# Side-chain substitutions in a minibinder against a YgjP-like metallopeptidase domain

The target is a YgjP-like metallopeptidase domain-containing protein from Spirochaetota.

Target sequence: MKSTGKVGTIRYTLLTSRANRRITIRVGPDGILAIRAPRRVSRRVIEELITEHREHLLNRIDEEVRDAHTYEDGDRFPYAGGMVALQLRTGNDYRAYIEDDLLVVSARNIQDKGRILHAIKTLYRAEARRRIGPLVEQWSRTLGVSAPSFTIRDSKKRWGSCSKEGRLNFSLRSQALGEEELSYLVLHEVAHLVHFNHSGEFKALLQTHMSDYKIRQKRMYAMQRASQLIY

Starting binder sequence: MEELLDVYEELADKIKVFRKALKEFIKSLKEAGEKGKGLTPNHLGDFKYLVSLAKEIIETFKQFVIAFEEEVERSLQ

Structure prediction before any mutation:
């Protein structure tokens, strides 16, 4: 069951379902809370939770609205450890490229945000393959394993993964990372071909080949919020 | 199980985008036909956009199949 409501200035949508085992609260780019809850949870309980956590939720709402993309000239996107500014150009196609600190997008209709977003995603996917491919080759040689295949996914939950069968996945959002953090991410996933679990042996392997890996890991996790803004 | 559900959600989102784009494209074709106009370079570009979205759906579905098969194998061990 889906419904809407508000507590003071905080607006929300509520979806109750048997599929939900707990209450989850996400903040949308429009500043509206998206709440999912078990079927038995009442609106009153939801609104009490919002009231109890009001200041925290207001801060999260302000951050999300401030950081939401407009897809207009000057909109900023994280890339390679820095930021690039959107520059729209009218043309006869939808195509994107990076030029210095600009994210240039040719668009037939500069008001078509969906098509502009698609062009940006296409660019970032190509950049992910360009930047990650050589790192997979390098770390595979260094660790003495055959270079695995990898895919680029639009995952919001994970930077990367290694399947039991040795397939690598990297989030498109990894493109927010600078070179040191991206290299760490790739090493981490390739190292799972040697030690699947995060054992002491796994950590020793990382330490051997990247003595500052803990610092890079910390910096990568500090980029979690910025990575949500990559498009 | 988390990976499988994540891939499923990614797939569902891509299908939603494709459905919207397809609906808009069909509307533009109907408008051209009602006005007695032929197809334009813009229609070709919009068709290529649909093809691009469909290719993304196919690729994501392949990843879903692989993730599903791996999850079944894990459950049988």
């Amino acid at each position: 069951m889906k419904s809407t409501g508000k507590v003071g200035t905080i607006r929300y949508t509520l979806l109750t379902s048997r599929a939900n085992r707990r209450i989850t609260i996400r903040v949308g780019p429009d500043g509206i809370l998206a709440i999912r809850a078990p079927r038995r949870v009442s609106r009153r309980v939801i609104e009490e939770l919002i009231t109890e956590h009001r200041e925290h939720l207001l801060n999260r709402i302000d951050e999300e609205v401030r950081d939401a993309h407009t897809y207009e000239d000057g909109d900023r996107f994280p890339y390679a450890g820095g930021m690039v500014a959107l520059q729209l150009r009218t043309g006869n196609d939808y195509r994107a490229y990076i030029e210095d600190d600009l994210l240039v997008v040719s668009a037939r209709n500069i008001q078509d945000k969906g098509r502009i977003l698609h062009a940006i995603k296409t660019l970032y996917r190509a950049e992910a393959r360009r930047r990650i491919g050589p790192l997979v080759e390098q770390w595979s040689r260094t660790l003495g394993v055959s270079a695995p295949s990898f895919t680029i996914r639009d995952s919001k939950k994970r930077w990367g993964s290694c399947s039991k069968e040795g397939r690598l996945n990297f989030s498109l959002r990894s493109q927010a990372l600078g070179e040191e953090e991206l290299s760490y991410l790739v090493l981490h996933e390739v190292a799972h071909l040697v030690h699947f679990n995060h054992s002491g042996e796994f950590k020793a392997l990382l330490q051997t080949h990247m003595s500052d890996y803990k610092i890079r890991q910390k910096r990568m996790y500090a980029m979690q919020r910025a990575s949500q803004l990559i498009y | 199980m988390e990976e499988l559900l994540d891939v499923y959600e990614e797939l569902a989102d891509k299908i939603k985008v494709f459905r919207k784009a397809l609906k808009e494209f069909i509307k533009s074709l109907k408008e051209a036909g009602e006005k007695g106009k032929g197809l334009t370079p813009n229609h070709l570009g919009d068709f290529k956009y649909l093809v691009s979205l469909a290719k993304e759906i196919i690729e994501t579905f392949k990843q879903f199949v692989i993730a599903f098969e791996e999850e079944v194998e894990r459950s049988l061990q």

All structures here, and the effect of each sequence change, come from computation rather than measurement.

Mutant 1. The substitution A67V falls in the binder's second helix, where the alanine has no persistent contact with the target. It is predicted to stabilize the complex and becomes the running best. The valine only grazes target R167, but binder E3 gains a salt bridge to R167 and a hydrogen bond to target N169, and binder R74 pairs with target E165. The benefit may be indirect, with the larger side chain helping to seat these charged partners.

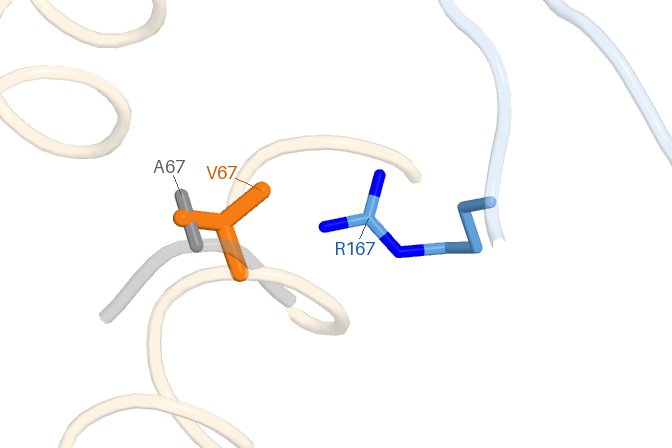
A67V beside target R167, with the old side chain in gray, the new one in orange and the target in blue. Throughout, dashed lines are the polar contacts of just the one model drawn; some don't hold up in repeat predictions, and the text doesn't count them.

Mutant 2. E10W, D46W, I66W and E70L are made together. E10, in the first helix, bonds with target R153 and the D154 backbone; D46 forms salt bridges with target R108 and R115; I66 and E70 both meet target R167. Predicted affinity decreases sharply, and A67V alone remains the running best. No reliable binding arrangement emerges. Removing three acidic partners of arginines is a plausible cause, although the added bulk could also be responsible.

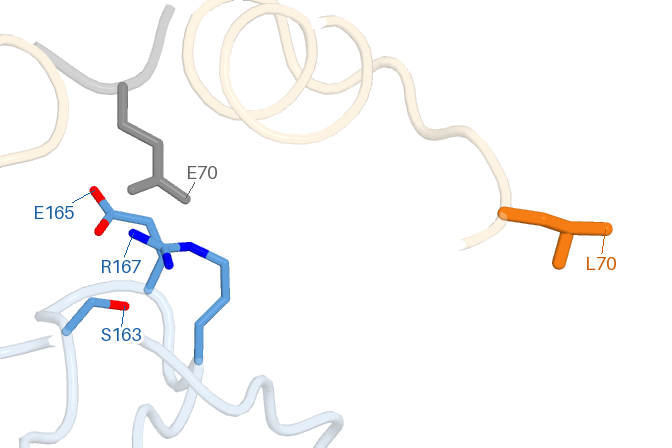
E70L with target S163, E165 and R167, the mutant overlaid on the earlier design's pose.

Mutant 3. D6Y replaces a first-helix aspartate that forms a salt bridge with target K157. The mutant comes out behind in the prediction and is set aside. The tyrosine rests against target R153 and hydrogen-bonds to the backbone of D154 and S155. Despite some gains elsewhere, binder E2, E3 and E10 lose bonds to target R158, N169 and D154, respectively. An uncharged ring seems a poor exchange for a carboxylate beside this basic loop.

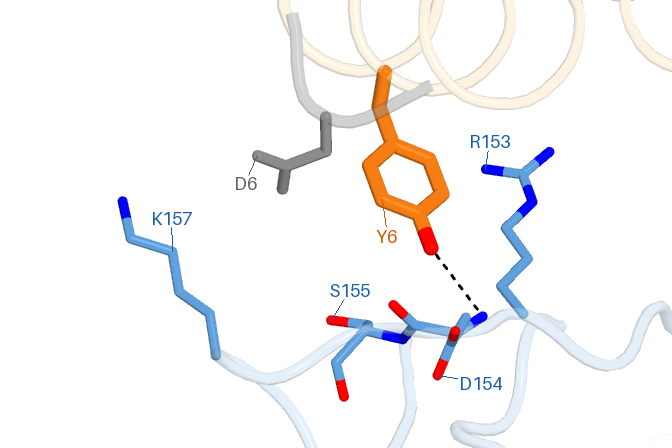
D6Y with target R153, D154, S155 and K157.

Mutant 4. R74H alters a residue near the end of the second helix that forms a salt bridge with target E165. Predicted affinity is essentially unchanged, so the arginine stays. The histidine hydrogen-bonds to E165 and leans on target K164, contacts that may compensate for the lost ion pair.

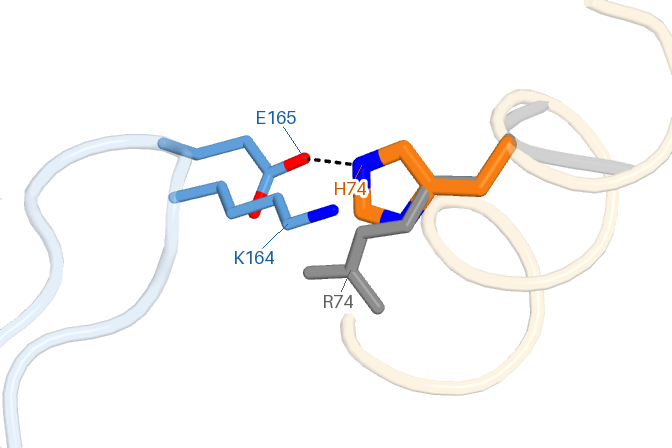
R74H with target K164 and E165, the old binder overlaid on the new pose.

Mutant 5. This mutant combines E3A, D6W, D46Q and V67D. E3 bonds with target R153, R167 and N169, D6 with target K157, and D46 with target R108 and R115, while V67 lightly contacts R167. The set is predicted to destabilize the complex severely and is dropped. The binder's placement becomes uncertain. Losing carboxylates on both helices probably matters, but the four effects cannot be separated.

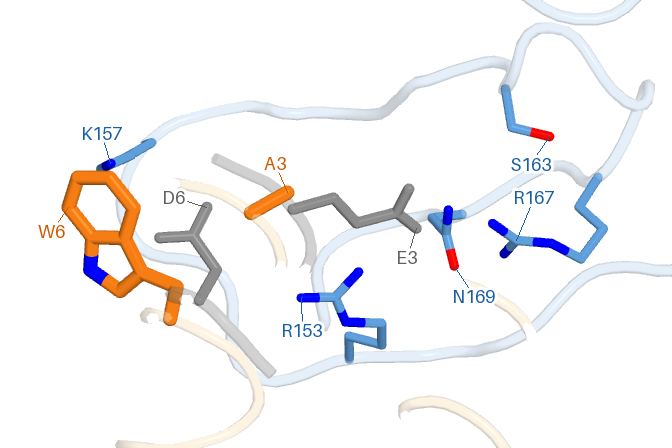
D6W and E3A with target R153, K157, S163, R167 and N169, the mutant overlaid on the earlier design's pose.

Mutant 6. The substitutions are E10D, Y49Q, L53Y and E70L. Y49 lies against target R115 and H118, L53 also meets H118, and E10 and E70 pair with target R153 and R167, respectively. In the prediction the mutant falls far behind the running best. It has no dependable position on the target, perhaps because the nonpolar contacts around H118 are altered while one acid is shortened and another removed.

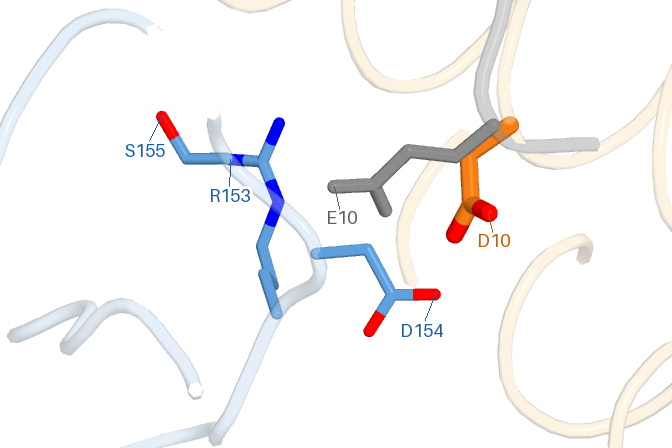
E10D with target R153, D154 and S155, the mutant overlaid on the earlier design's pose.

Mutant 7. N42Q, E56Y, Q63L and E70M span the second helix. N42 contacts target R108, E56 bonds with target H118 and R125, Q63 rests on target T151, and E70 pairs with target R167. Together they are predicted to diminish binding greatly, and none is kept. The complex is too uncertain for new contacts to be read. Trading three polar side chains for greasier ones may suit this charged surface poorly.

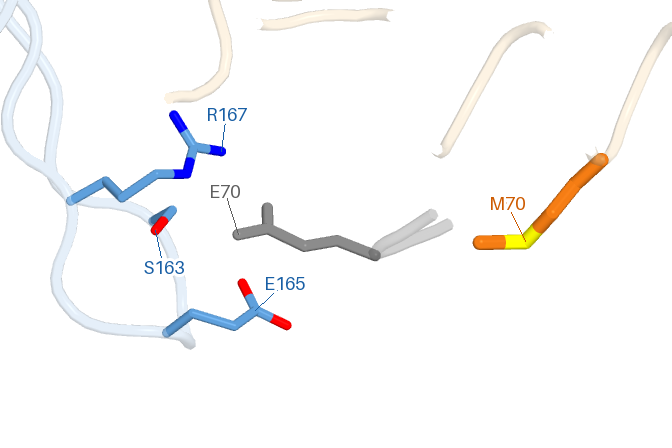
E70M with target S163, E165 and R167, the mutant overlaid on the earlier design's pose.

Mutant 8. D6E, K14M, G45E and V51K are introduced together. D6 pairs with target K157, K14 sits near the like charge of target R125, G45 just reaches target R115, and V51 has no regular partner. Predicted affinity increases, and all four pass into the running best. The longer E6 forms salt bridges with target R153 and R158, and E45 contacts target D93. M14 and K51 make no lasting contact, and binder E10 loses its hydrogen bond to the target D154 backbone. Greater reach at position 6 and relief of repulsion at position 14 are both plausible contributions, though neither is tested alone.

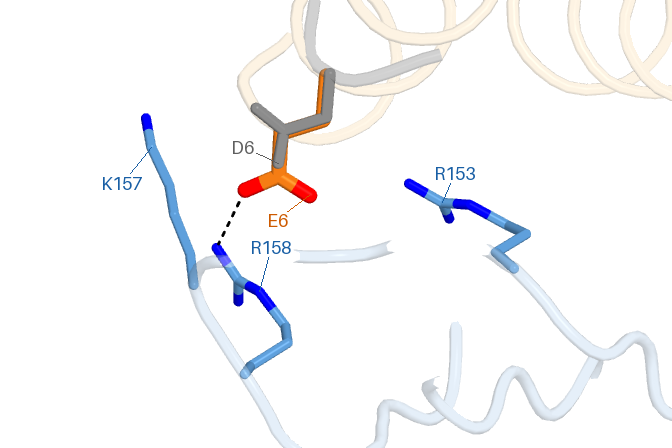
D6E with target R153, K157 and R158.

Mutant 9. Next come E45T, E56Q, Q63H and R74L. The original residues meet target D93, H118, T151 and E165, respectively, the last through a salt bridge. This mutant comes out far behind in the prediction and is discarded. It has many new contacts, including hydrogen bonds from T45 to the target N92 backbone, Q56 to target T122 and H63 to target N169, while L74 only brushes E165. The loss of three charged side chains may outweigh these gains, but the contacts do not clearly explain so large a decline.

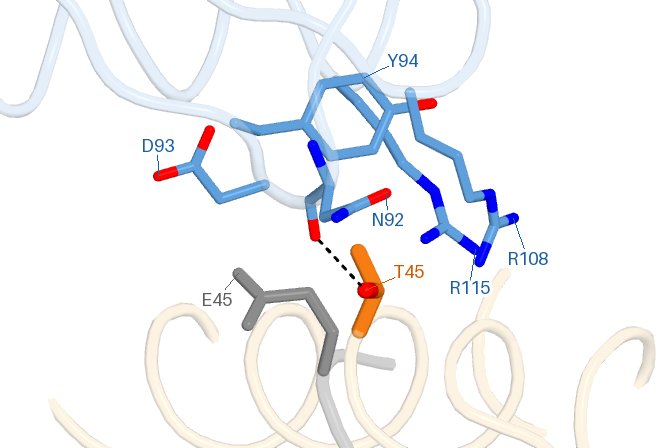
E45T with target N92, D93, Y94, R108 and R115.

Mutant 10. I66L changes the branching of a second-helix side chain that lies against target R167. The prediction puts it about level with the running best, which retains isoleucine. Leucine makes the same contact, suggesting that either shape supplies adequate nonpolar surface.

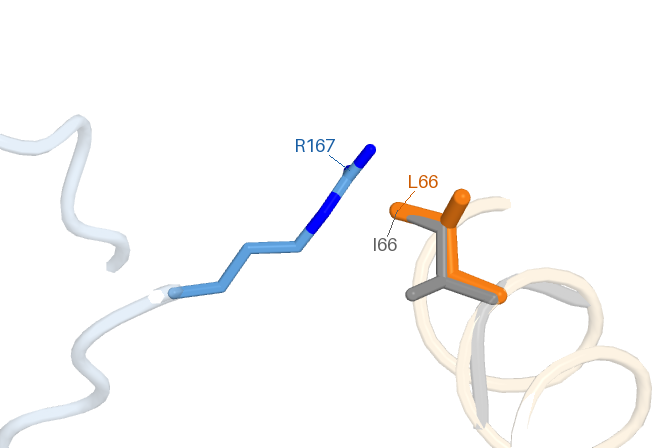
I66L with target R167, the old binder overlaid on the new pose.

Mutant 11. E70W replaces a glutamate that forms a salt bridge with target R167 but also sits against the like-charged target E165. The substitution is predicted to destabilize the complex and is not adopted. Tryptophan touches and hydrogen-bonds to E165, but the R167 bridge is gone, as are the contacts of binder E3 with target N169 and binder L53 with target H118. The ion pair appears to be worth more than relief from the neighboring acid.

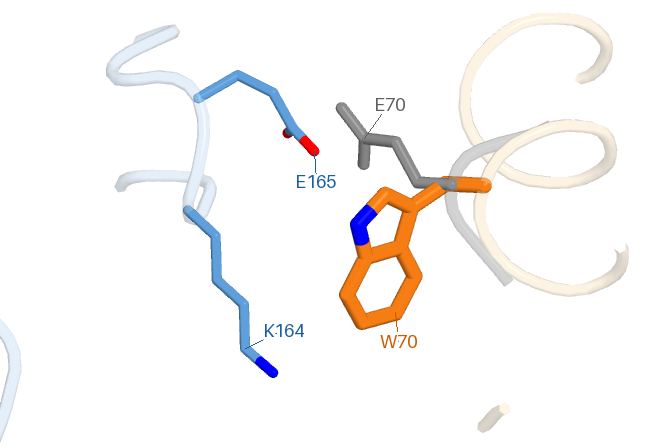
E70W with target K164 and E165, the old binder overlaid on the new pose.

Mutant 12. E2D, E6Q, E56L and E70K change four glutamates. E2 pairs with target R158, E6 with target R153 and R158, and E70 with target R167, while E56 hydrogen-bonds to target H118. Predicted affinity decreases steeply, leaving the running best as it was. D2 and Q6 only skim the target loop around R158, L56 lies against target R125, and K70 against target E165. None of the four forms a salt bridge, which probably accounts for much of the decline.

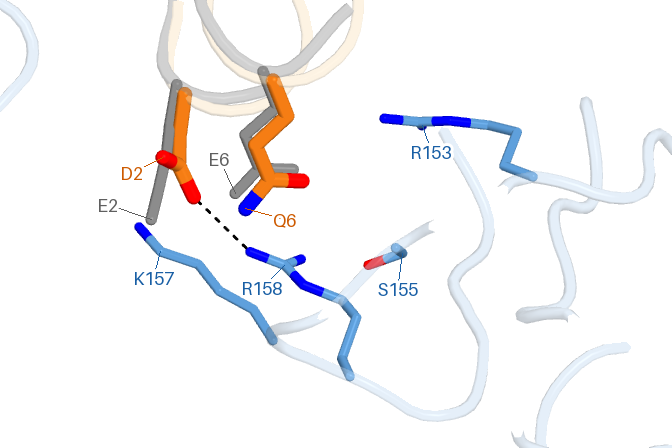
E6Q and E2D with target R153, S155, K157 and R158, the old binder overlaid on the new pose.

Mutant 13. This mutant carries L39V, Y49F, F61W and R74E. L39, in the binder's loop, and F61 have no consistent target contact; Y49 rests on target R115 and H118, and R74 pairs with target E165. The combination is predicted to diminish binding and is left behind. F49 keeps both contacts, E74 pairs with target K164 instead, and V39 and W61 gain no partner. These contacts offer no clear explanation, and effects within the binder's own fold remain possible.

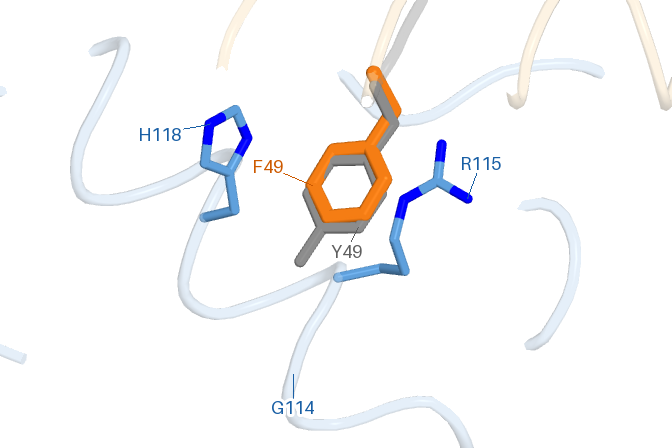
Y49F with target G114, R115 and H118.

Mutant 14. D46N swaps an acid for its amide where the second helix forms salt bridges with target R108 and R115. The mutant comes out behind in the prediction, so aspartate stays. N46 makes only a hydrogen bond to R115, and at R108 binder E45 gains a contact while binder N42 loses one. Since the side chain scarcely changes in size, the negative charge is probably what counts.

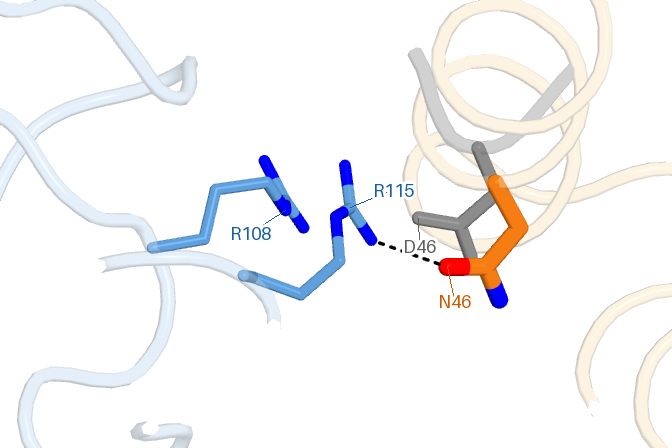
D46N with target R108 and R115.

Mutant 15. The substitutions are E10R, N42Q, D46L and I66A. E10 pairs with target R153, N42 touches target R108, D46 bridges target R108 and R115, and I66 lies against target R167. They are predicted to destabilize the complex greatly and are not retained. No trustworthy docked structure results. Likely contributors are a positive charge placed near R153 and the loss of the acid at position 46, which is unfavorable even alone.

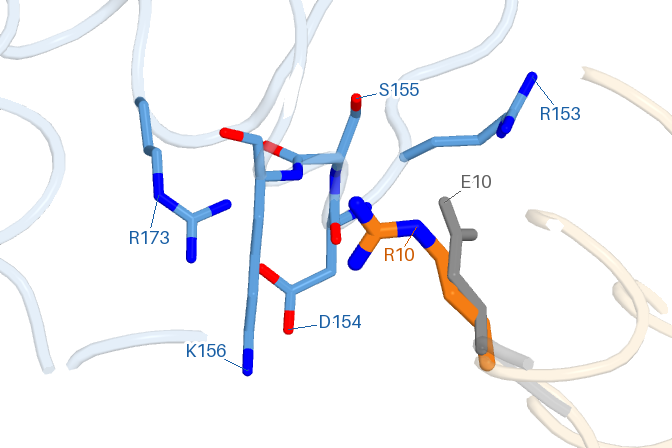
E10R with target R153, D154, S155, K156 and R173, the mutant overlaid on the earlier design's pose.

Mutant 16. E70I puts a branched hydrocarbon in place of the glutamate that contacts target E165 and pairs with target R167. Predicted affinity decreases, and the running best keeps E70. Isoleucine still touches E165, but the R167 salt bridge and the hydrogen bond from binder E3 to target N169 disappear. Tryptophan loses the same two bonds, which points to the missing carboxylate more than to the size of its replacement.

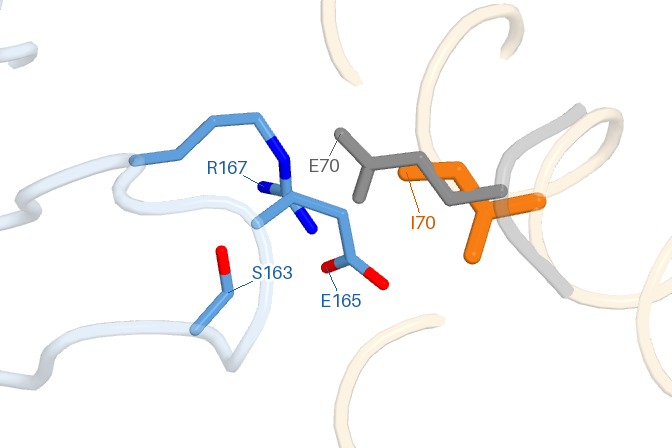
E70I with target S163, E165 and R167.

Mutant 17. S52T adds a methyl group to a second-helix serine that hydrogen-bonds to target H118. It is predicted to boost binding and becomes the running best. Threonine itself makes only slight contact with H118. Binder E56 now rests against that histidine, binder V7 meets target R153, and binder E10 regains its hydrogen bond to the target D154 backbone. However, E6 and E10 lose their salt bridges to R153, and binder E45 leaves target D93. A small reseating of the helices may be responsible, since the local contact does not explain the gain.

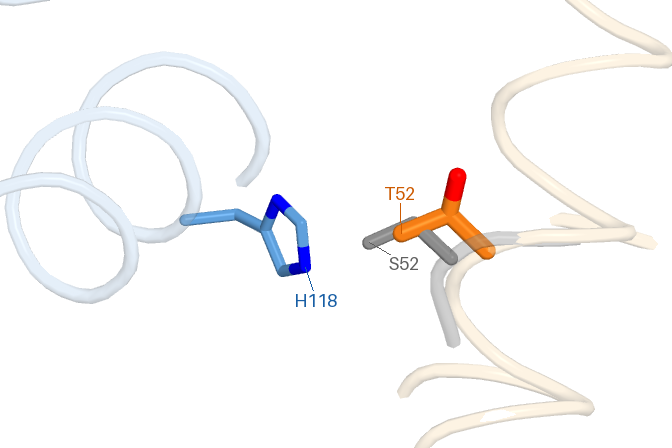
S52T with target H118.

Mutant 18. I66L is now made in the T52 background, where the isoleucine still lies against target R167. Predicted affinity again stays about the same, and isoleucine is retained. Leucine preserves the R167 contact, while binder E10 loses its close contact with target R153 at no evident cost.

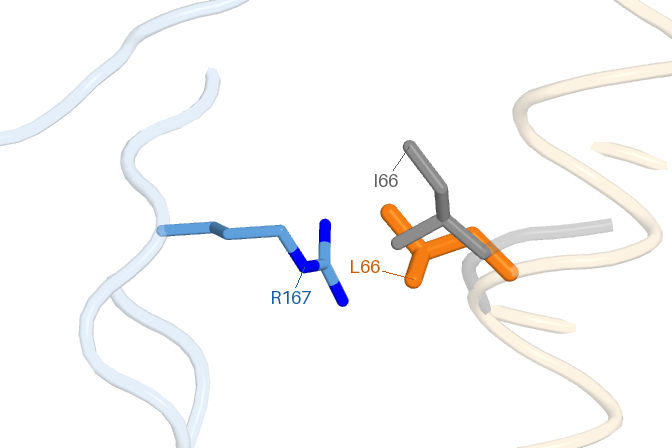
I66L with target R167.

The best design overall is mutant 17, which carries D6E, K14M, G45E, V51K, S52T and A67V. It comes out far ahead of the starting binder in the prediction, and its interface is modelled with confidence.

Final binder sequence: MEELLEVYEELADMIKVFRKALKEFIKSLKEAGEKGKGLTPNHLEDFKYLKTLAKEIIETFKQFVIVFEEEVERSLQ

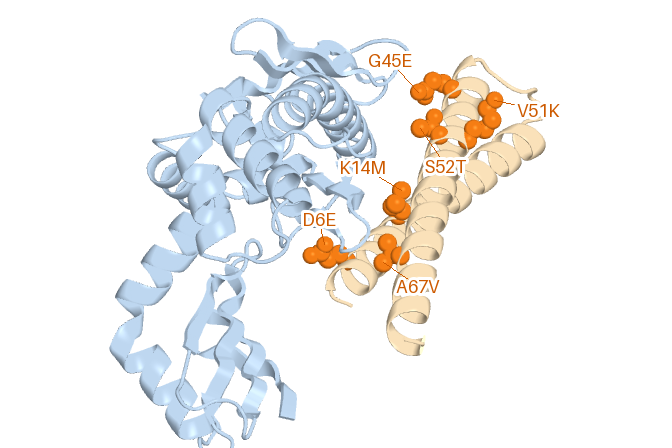
The whole final complex, with the target in pale blue, the binder in pale orange and the side chains that differ from the start as orange spheres.

The predictions favor a binder that presents carboxylates to the target's arginines. On the first helix, E2 and E6 pair with target R158, E3 bonds with target R153, R167 and N169, and E10 hydrogen-bonds to the target D154 backbone. On the second, E45 and D46 pair with target R108 and R115, and E70 with R167. Single substitutions support an acid most directly at positions 6, 46 and 70, even though E70 lies beside target E165.

Nonpolar contacts fill in between these ion pairs: V7 against target R153, Y49 against R115 and H118, L53 against H118, and isoleucine or leucine at position 66 against R167. Binder N42, E56 and Q63 add hydrogen bonds to target R108, H118 and R153, respectively, though none is tested alone. Position 74 accepts arginine or histidine as a partner for target E165. The small, branched T52 and V67 are each favored despite little direct contact.

The predictions argue against replacing the acids at positions 6, 46 and 70 with uncharged side chains, even ones that make new hydrogen bonds, and against stripping several charged contacts at once.